# Designing an antibody Fv against a RimI-like acetylase

The target is the ribosomal protein S18 acetylase RimI-like enzyme from Eubacteriales.

Target sequence (its residues carry no prefix): MIEYKNLDREIIREISEVYVKAFNCEPWNDKWTIECASKRISQMINCEGFNGLVAFDEEKLVGMILGSIEYYYDAVLFQIKELCVDPKIKGAGIGSKLLSEFITRLKAKGIDRVILLTLKTNETEGFYKKHGFKTFENMIMMGKEI

Starting Fv (heavy chain H: and light chain L:, each numbered sequentially): VH: QVQLQQSGAELVRPGTSVKISCKASGYGVKLFDIGWVKQRPGHGLEWIGDISLYNAATNYNEKFKGKATLTADTSSSTAYMQLSSLTSEDSAVYFCATLDTRANYWGQGTTLTVSS VL: DIQMTQSSSSFSVSLGDRTTITCKASEDIIELLAWFQQKPGNAPRLLISGASYLKTGVPSRFSGSGSGKDYTLSITSLQTEDVATYYCQQQFSQSYTFGGGTKLEIK

Predicted structure:
Amino acid sequence: MIEYKNLDREIIREISEVYVKAFNCEPWNDKWTIECASKRISQMINCEGFNGLVAFDEEKLVGMILGSIEYYYDAVLFQIKELCVDPKIKGAGIGSKLLSEFITRLKAKGIDRVILLTLKTNETEGFYKKHGFKTFENMIMMGKEI
Amino acid sequence: QVQLQQSGAELVRPGTSVKISCKASGYGVKLFDIGWVKQRPGHGLEWIGDISLYNAATNYNEKFKGKATLTADTSSSTAYMQLSSLTSEDSAVYFCATLDTRANYWGQGTTLTVSS
Amino acid sequence: DIQMTQSSSSFSVSLGDRTTITCKASEDIIELLAWFQQKPGNAPRLLISGASYLKTGVPSRFSGSGSGKDYTLSITSLQTEDVATYYCQQQFSQSYTFGGGTKLEIK
């Protein structure tokens, strides 16, 4: 049975460990360290409007979703910054359950829309499309090295 | 609930090796990492390293590289720590533990005495 | 490795008194700090994680605080069962360094 809990610093060690394991695997293949992941998670927790949810299988942390509220001229948006599941339990539908539960809780808080940025792959984009997300085809992300 | 049962006390000679076991039992034990902690009288606690019961992946405290070797039998959910080239400074109680805040379980400790 | 310093190795305190145990990190650990209690002959017991989050079942007379490099464990209304050695541990880097420990004794 999956238990959900608001994400906070109580379990940040485990959060950072799952984060590293998930994002250092395919499709992301990052090079996160515990230190870097902990800084990232702590930064998100400290953002104004932060909300996060973790999933436990009994005593074991198995996944997380988190982000922050963003005020726009016509809506209260929520930007999902991270969604990941322990690779050891992939295929158990934990990501879908987390996303569904989190959206339900955000709706109860008066959130109008949810947005995110993700890799453009069939797996990642397809996952969100199954949950009713639509790709903004006229938007791009741009970067510059300084 | 996870339970950790360690192997019994060891009395060994300097220059030899010893292998201490930590058997994990309980629901979902393979999802946990097993950490190892050294405690000498008057010297407090020292983190040695940890090992995954899922795939045997290890992380070592740099101080213990070359001294400690962590292995696991994933089929029996048993972690092992081998200590090599033993000296009197290796005489200590050694604990295994799970790392999780909600599942912070410790073995009973294994006393190692290195004596001539 | 991140060094963790507990400046006092022991305190003698009276029952019912308030006491504070300090722990200093060699670098900012962004509140990734745990406190453990250990009684002779026993394994350590986790009391606090994330600098200030009390583990379920730990009496409310225990509290933790701090940020950056400086952290404290407070015990109000000291009880006989609180006589133990207390360790801090940084959980920011994979060395997971413990402090040297602070032993509480009853006067």
């Amino acid at each position: 049975m999956i238990e959900y809990k608001n994400l906070d610093r109580e379990i940040i060690r485990e959060i950072s460990e799952v984060y590293v394991k998930a994002f250092n695997c395919e499709p992301w293949n990052d090079k996160w360290t515990i230190e870097c992941a902990s800084k990232r998670i702590s930064q998100m927790i400290n953002c104004e409007g932060f909300n996060g949810l973790v999933a436990f299988d009994e005593e074991k942390l198995v996944g997380m979703i988190l982000g922050s509220i963003e005020y726009y001229y016509d809506a209260v948006l929520f930007q999902i910054k991270e969604l990941c599941v322990d690779p050891k339990i992939k295929g158990a539908g934990i990501g879908s359950k987390l996303l569904s539960e989190f959206i339900t809780r955000l709706k109860a808080k008066g959130i109008d829309r949810v947005i995110l940025l993700t890799l453009k792959t069939n797996e990642t984009e397809g996952f969100y499309k199954k949950h009713g997300f639509k790709t903004f085809e006229n938007m791009i992300m741009m970067g510059k090295e300084i | 609930q996870v339970q950790l049962q360690q192997s019994g006390a060891e009395l060994v000679r300097p220059g030899t090796s010893v292998k201490i076991s930590c058997k994990a039992s309980g629901y979902g034990v393979k999802l946990f990492d097993i950490g190892w902690v050294k405690q000498r009288p008057g010297h407090g606690l020292e983190w040695i390293g940890d090992i995954s019961l899922y795939n045997a992946a290890t992380n070592y405290n740099e101080k213990f590289k070359g001294k400690a070797t962590l292995t696991a039998d994933t089929s029996s959910s048993t972690a092992y720590m081998q200590l090599s080239s033993l000296t009197s400074e290796d005489s200590a109680v050694y604990f295994c533990a799970t790392l999780d805040t909600r599942a912070n379980y410790w073995g009973q400790g294994t006393t190692l005495t290195v004596s001539s | 490795d991140i060094q963790m310093t507990q400046s006092s190795s022991s305190f003698s305190v009276s029952l019912g008194d308030r006491t504070t145990i300090t722990c200093k990190a060699s670098e900012d650990i962004i509140e990734l700090l745990a406190w453990f209690q250990q009684k002779p002959g026993n394994a350590p017991r986790l009391l606090i994680s994330g600098a200030s989050y009390l583990k379920t079942g730990v009496p409310s007379r225990f509290s933790g605080s701090g940020s950056g490099k400086d952290y404290t464990l407070s015990i109000t209304s000291l009880q006989t069962e609180d006589v133990a050695t207390y360790y801090c541990q940084q959980q920011f880097s994979q060395s997971y360094t413990f402090g040297g420990g602070t032993k509480l004794e009853i006067k």

All structures and binding effects here are computed rather than measured, and would need confirming by experiment.

## CDR-H3 and the neighbouring light chain

The first candidate combines H:R102F, L:E31Y and L:Y96D. In the starting design, H:R102 in CDR-H3 forms a salt bridge with E3 and rests against F56, L:E31 in CDR-L1 pairs with R9, and L:Y96 in CDR-L3 lies against R13. With these installed, the binder is predicted to prove far inferior, and the starting design remains the parent. No reliable pose emerges. Removing the charges that pair with E3 and R9 is a plausible cause, though the substitutions cannot be judged separately.

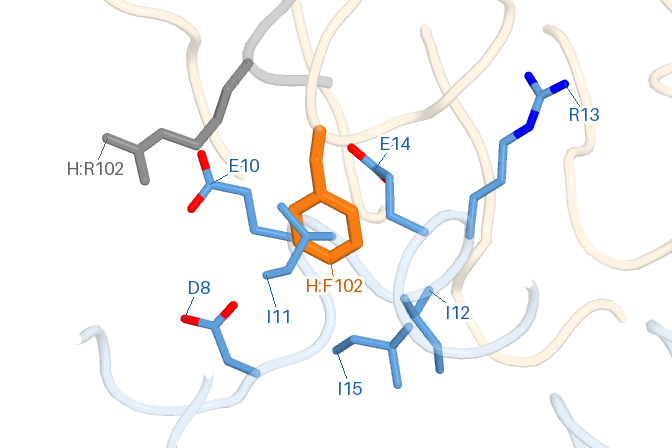
H:R102F overlaid on the parent's pose near I11, R13 and E14, with the old side chain gray, the new one orange and target residues blue. Throughout, dashed lines are the polar contacts of just the one model drawn; the discussion ignores those that don't recur across predictions.

H:D100Y replaces a CDR-H3 aspartate that bridges to K60 but also presses against the like-charged E14. With H:D100Y, predicted binding weakens. The tyrosine touches both residues without a salt bridge, while H:L99 loses R13 and H:A103 loses E59. The pairing with K60 seems worth more than relief from the repulsion.

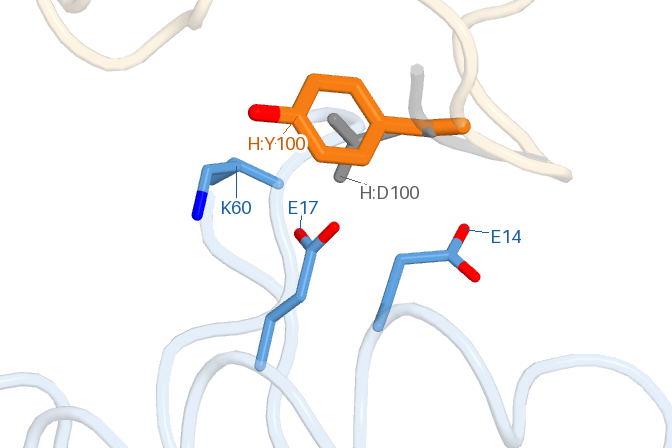
H:D100Y with E14, E17 and K60.

Next come H:T101S, L:S49Y, L:Y53E and L:Y96W. H:T101 in CDR-H3 touches I11 and hydrogen-bonds to E14 through backbone and side chain. The framework residue L:S49 bonds to the E10 backbone, L:Y53 in CDR-L2 covers D8, R9 and E10, and L:Y96 meets R13. Where these substitutions are made, the binder's predicted affinity slips sharply. The complex cannot be placed with confidence, but a glutamate beside D8 and E10 may be repelled, and the larger rings may crowd the interface.

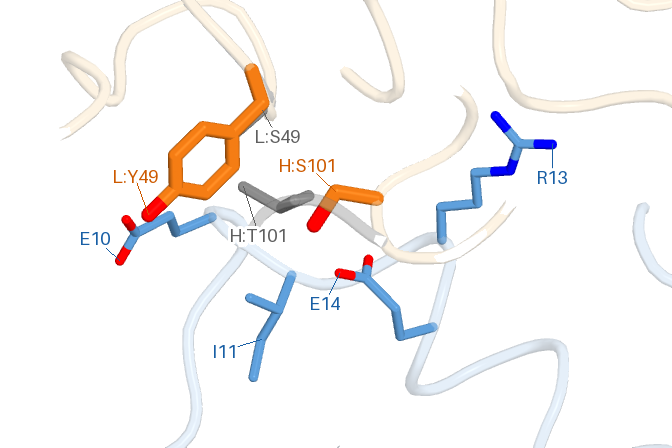
H:T101S and L:S49Y overlaid on the parent's pose near E10, I11, R13 and E14.

Another candidate joins H:S52T, H:L99I and L:S49R. H:S52 in CDR-H2 has no lasting target contact, H:L99 in CDR-H3 leans on R13, and L:S49 holds the E10 backbone. For this variant, the predicted affinity declines steeply, with no dependable pose. Arginine might seem suited to this acidic patch, but like tyrosine it may be too large for a site where serine reaches the backbone.

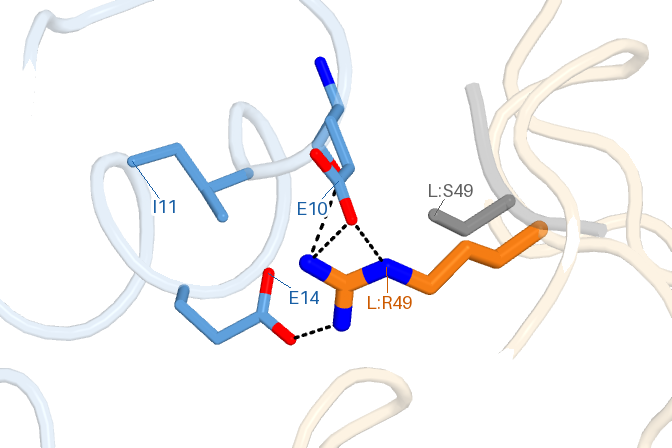
L:S49R with E10, I11 and E14.

## CDR-H1 and CDR-H2 beside the target's lysines

H:D33K, H:Y54R and L:Y96F are tried together. H:D33 in CDR-H1 pairs with K21 while sitting near the like-charged E17, H:Y54 in CDR-H2 lies against K88, and L:Y96 contacts R13. With the three installed, the binder is expected to prove much inferior. Its position is left uncertain. Both heavy-chain substitutions put positive charge where a target lysine sits, so repulsion is a reasonable suspect.

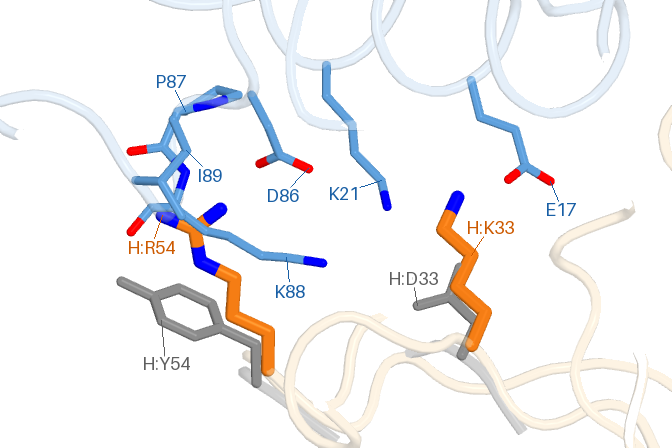
H:D33K and H:Y54R overlaid on the parent's pose near E17, K21 and K88.

H:S52G removes a CDR-H2 side chain that makes no persistent contact with the target. With H:S52G, modelled binding weakens. Glycine makes no such contact either, so the contacts do not explain the result; the serine may help shape its loop.

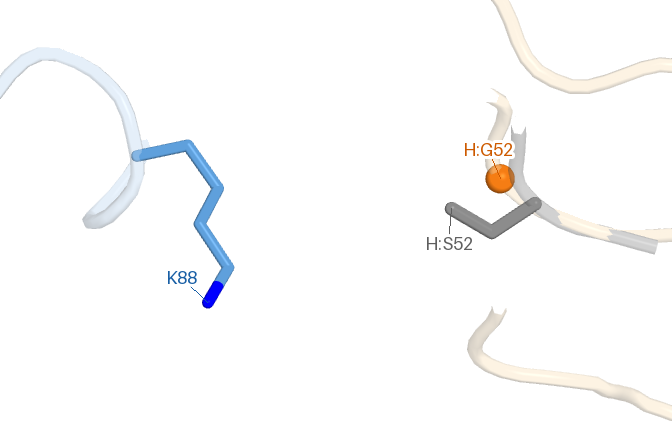
H:S52G with K88.

## The D8–E10 loop and the acidic residues around it

L:Y53F takes the hydroxyl off the ring that covers D8, R9 and E10. Where L:Y53F is made, the binder's predicted affinity is roughly preserved, and the parent keeps its tyrosine. Phenylalanine covers the same residues, which suggests that the ring does the work.

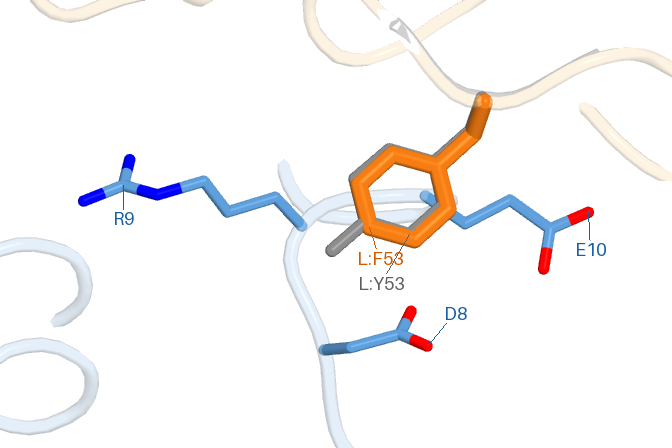
L:Y53F with D8, R9 and E10.

The same position changes in a candidate carrying H:Y105R, L:Y53N and L:S93Y. H:Y105 in CDR-H3 touches and hydrogen-bonds to E59, L:Y53 spans the D8–E10 loop, and L:S93 in CDR-L3 has no regular partner. For this variant, the computed affinity declines. The arginine forms a salt bridge with E59 and the new tyrosine reaches E35, but the asparagine touches only E10. H:L99 also loses R13, and L:F92 loses S38. Reduced cover of the loop may outweigh the gains.

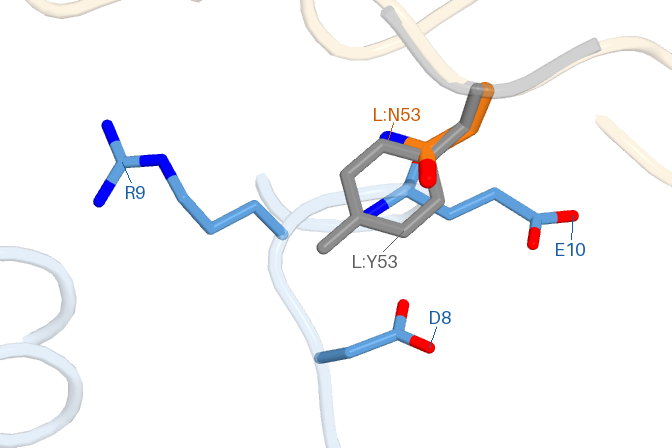
L:Y53N with D8, R9 and E10.

H:K30N in CDR-H1 and H:A57K in CDR-H2 alter residues with no stable target contact, and come with H:T101S, at the threonine that engages I11 and E14. With these installed, the binder is predicted to prove inferior. The first two positions stay out of contact, and the serine keeps only the backbone bond to E14. H:R102 picks up I11 and E14 but gives up its salt bridge with E3, while H:D33 loses K21. Threonine's methyl group may help seat CDR-H3, though this is not tested alone.

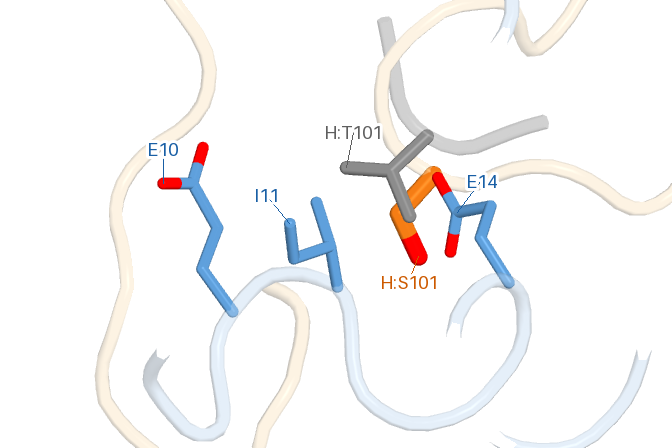
H:T101S with E10, I11 and E14.

## Aromatic contacts across both chains

One candidate brings together H:L31F, H:Y54M, H:D100Y and L:F92W. H:L31 in CDR-H1 sits against K60 and I89, H:Y54 against K88, and L:F92 in CDR-L3 against E35, S38 and K39, while H:D100 bridges to K60. With these substitutions, predicted binding weakens greatly, and no credible pose is found. H:D100Y is already unfavorable alone, and extra bulk at H:31 and L:92 may add to the cost.

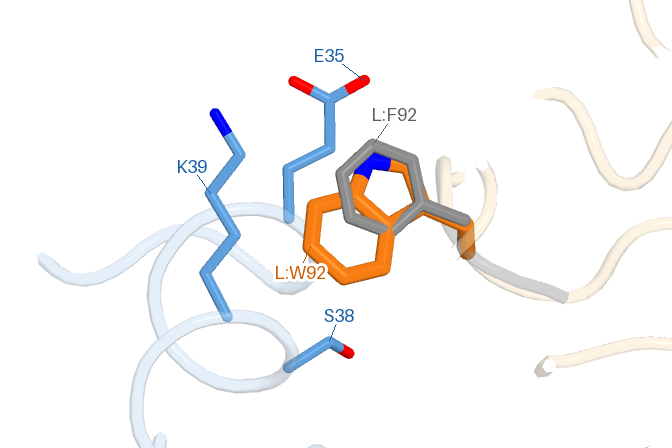
L:F92W overlaid on the parent's pose near E35, S38 and K39.

H:Y27I, H:Y54S, H:R102Y and L:Q94E follow. H:Y27 in CDR-H1 contacts E58, H:Y54 contacts K88, H:R102 engages E3 and F56, and L:Q94 in CDR-L3 touches I34. Where these are made, the binder's modelled affinity slips badly. The pose is again unresolved. As in the first candidate, a ring replaces the arginine that pairs with E3, although losing the tyrosines could matter as much.

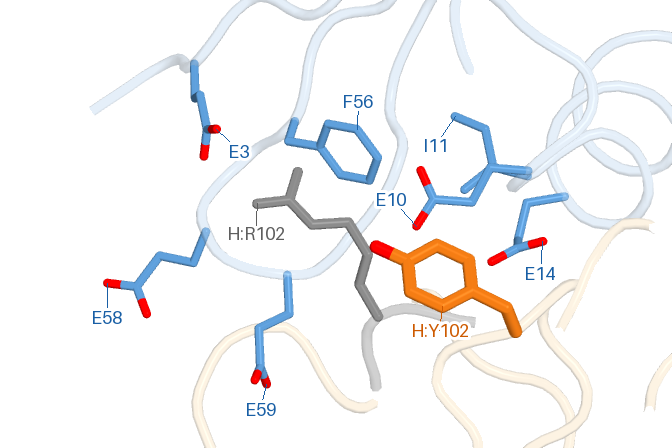
H:R102Y overlaid on the parent's pose near E3, F56 and E59.

## CDR-L3 at R13

L:Y96L puts a smaller, aliphatic side chain in place of the ring that lies against R13. For the L:Y96L variant, the predicted affinity improves, and it becomes the parent. The leucine only grazes R13, but L:Q91 gains a backbone hydrogen bond to that arginine, H:L31 reaches D57 and H:F32 reaches E59. These come at the expense of the H:D33–K21 salt bridge and the H:L99 contact with R13, while L:E27 no longer sits close to the like-charged E35.

Removing the ring probably lets R13 settle against CDR-L3. Aspartate, tryptophan and phenylalanine appear here only in poorly scoring combinations, which fits a preference for a modest nonpolar residue without proving it.

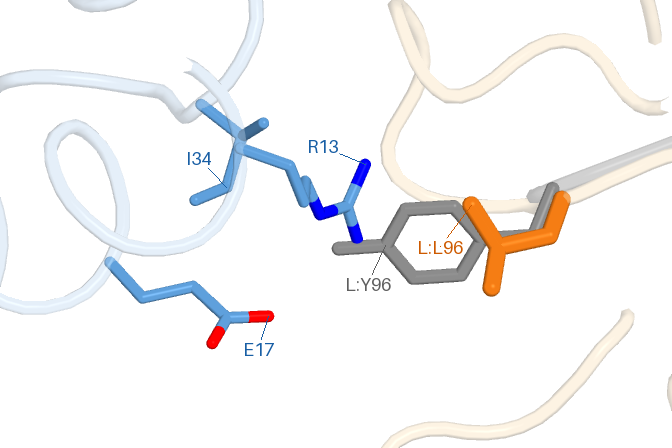
L:Y96L with R13, E17 and I34.

## CDR-H1 at the D57–K60 turn

The new parent receives H:G28N, H:K30T and H:F32Y in CDR-H1, along with H:Y105H. H:G28 and H:K30 have no steady partners, H:F32 touches E59 and K60, and H:Y105 hydrogen-bonds to E59. With all four installed, the binder is predicted to prove superior, and they are carried forward. H:N28 hydrogen-bonds to D57, as does the unchanged H:Y27, while H:L31 loses that residue. H:Y32 stays on K60, H:H105 keeps the bond to E59, and H:T30 just brushes K88. Neutral donors around the D57 carboxylate are a likely source of the gain, though no substitution is isolated.

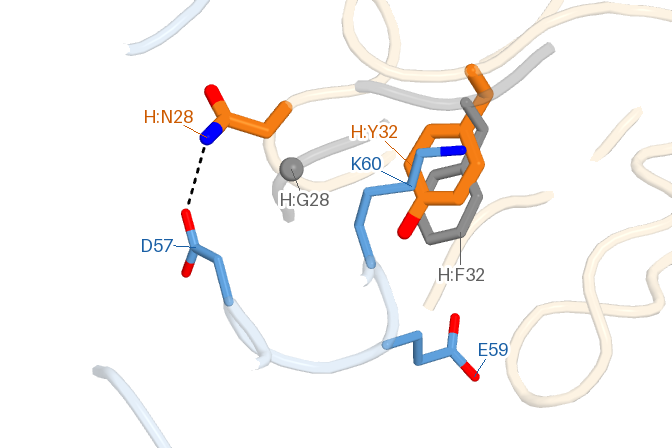
H:F32Y and H:G28N with D57, E59 and K60.

The next candidate carries H:Y27L, H:Y32R, L:I30R and L:Y53F. H:Y27 now bonds to D57 and rests on D57 and E58, and H:Y32 lies against K60. L:I30 in CDR-L1 touches S38 and K39 and bonds through its backbone to R9, while L:Y53 covers D8 to E10. With these substitutions, computed binding weakens severely, leaving no trustworthy pose. L:Y53F is about neutral alone in the starting design, so suspicion falls on the others. Leucine cannot replace the tyrosine's hydroxyl, and the arginines would face K60 and K39.

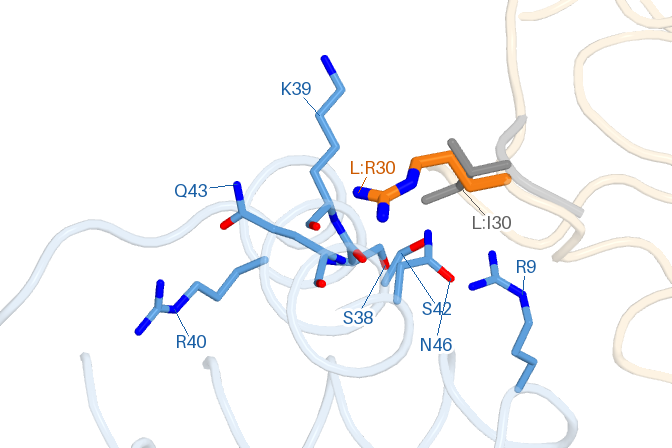
L:I30R overlaid on the parent's pose near R9, S38 and K39.

## The contacts at K88, I12 and E10

H:Y54W, L:L32V and L:S49N are combined. H:Y54 lies against K88, L:L32 in CDR-L1 touches I12, and L:S49 by now scarcely reaches E10. Where these are made, the binder's predicted affinity climbs, and all three are kept. Tryptophan and valine retain their partners, and asparagine restores the hydrogen bond to the E10 backbone. H:D100 also stops pressing on E14 and is no longer close to E17. Asparagine may add reach without the bulk of tyrosine or arginine, and tryptophan may offer the lysine a broader face, but their shares of the gain are unknown.

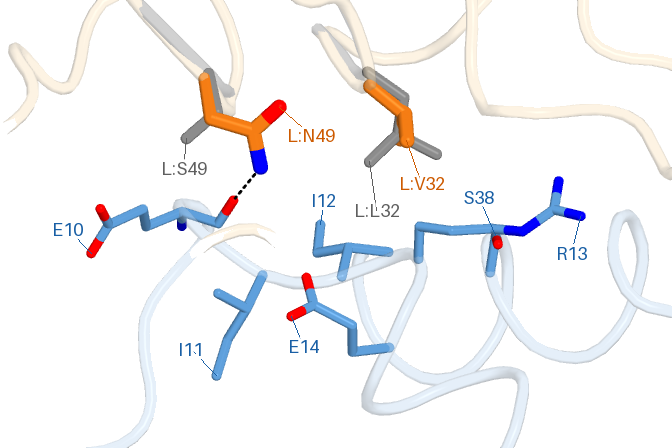
L:L32V and L:S49N with E10, I12 and R13.

## What the target asks of a binder

This last candidate is the best overall, with a confidently modelled interface and much stronger predicted binding than the starting design.

Final Fv: VH: QVQLQQSGAELVRPGTSVKISCKASGYNVTLYDIGWVKQRPGHGLEWIGDISLWNAATNYNEKFKGKATLTADTSSSTAYMQLSSLTSEDSAVYFCATLDTRANHWGQGTTLTVSS VL: DIQMTQSSSSFSVSLGDRTTITCKASEDIIEVLAWFQQKPGNAPRLLINGASYLKTGVPSRFSGSGSGKDYTLSITSLQTEDVATYYCQQQFSQSLTFGGGTKLEIK

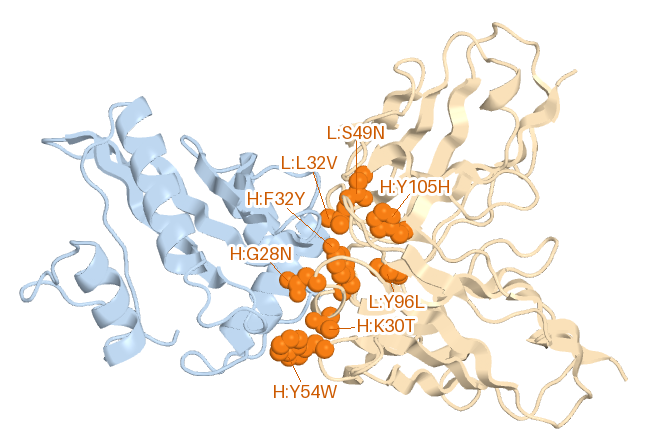
The whole final complex, with the target pale blue, the binder pale orange and side chains that differ from the start shown as orange spheres.

The predictions favor a CDR-H3 that keeps aspartate at H:100 for K60, threonine at H:101 for I11 and E14, and arginine at H:102 for E3 and F56. Around the D57–K60 turn they favor neutral hydrogen-bond donors at H:27, H:28 and H:105. The target's lysines are met by uncharged surfaces: rings at H:32, H:54 and L:92, and aliphatic side chains at H:31 and L:30.

On the light chain, the D8–E10 loop appears to want a ring at L:53, with or without a hydroxyl, and a compact polar residue at L:49. I12 accepts a small hydrophobic side chain at L:32, and R13 is best served by leucine at L:96, with the CDR-L3 backbone free to bond to it.

The single substitutions argue against tyrosine at H:100 and glycine at H:52. Less certainly, since the evidence comes from combinations, the predictions disfavor positive charge facing K21, K39, K60 or K88, an acid at L:53, bulk at L:49 and a ring in place of H:R102.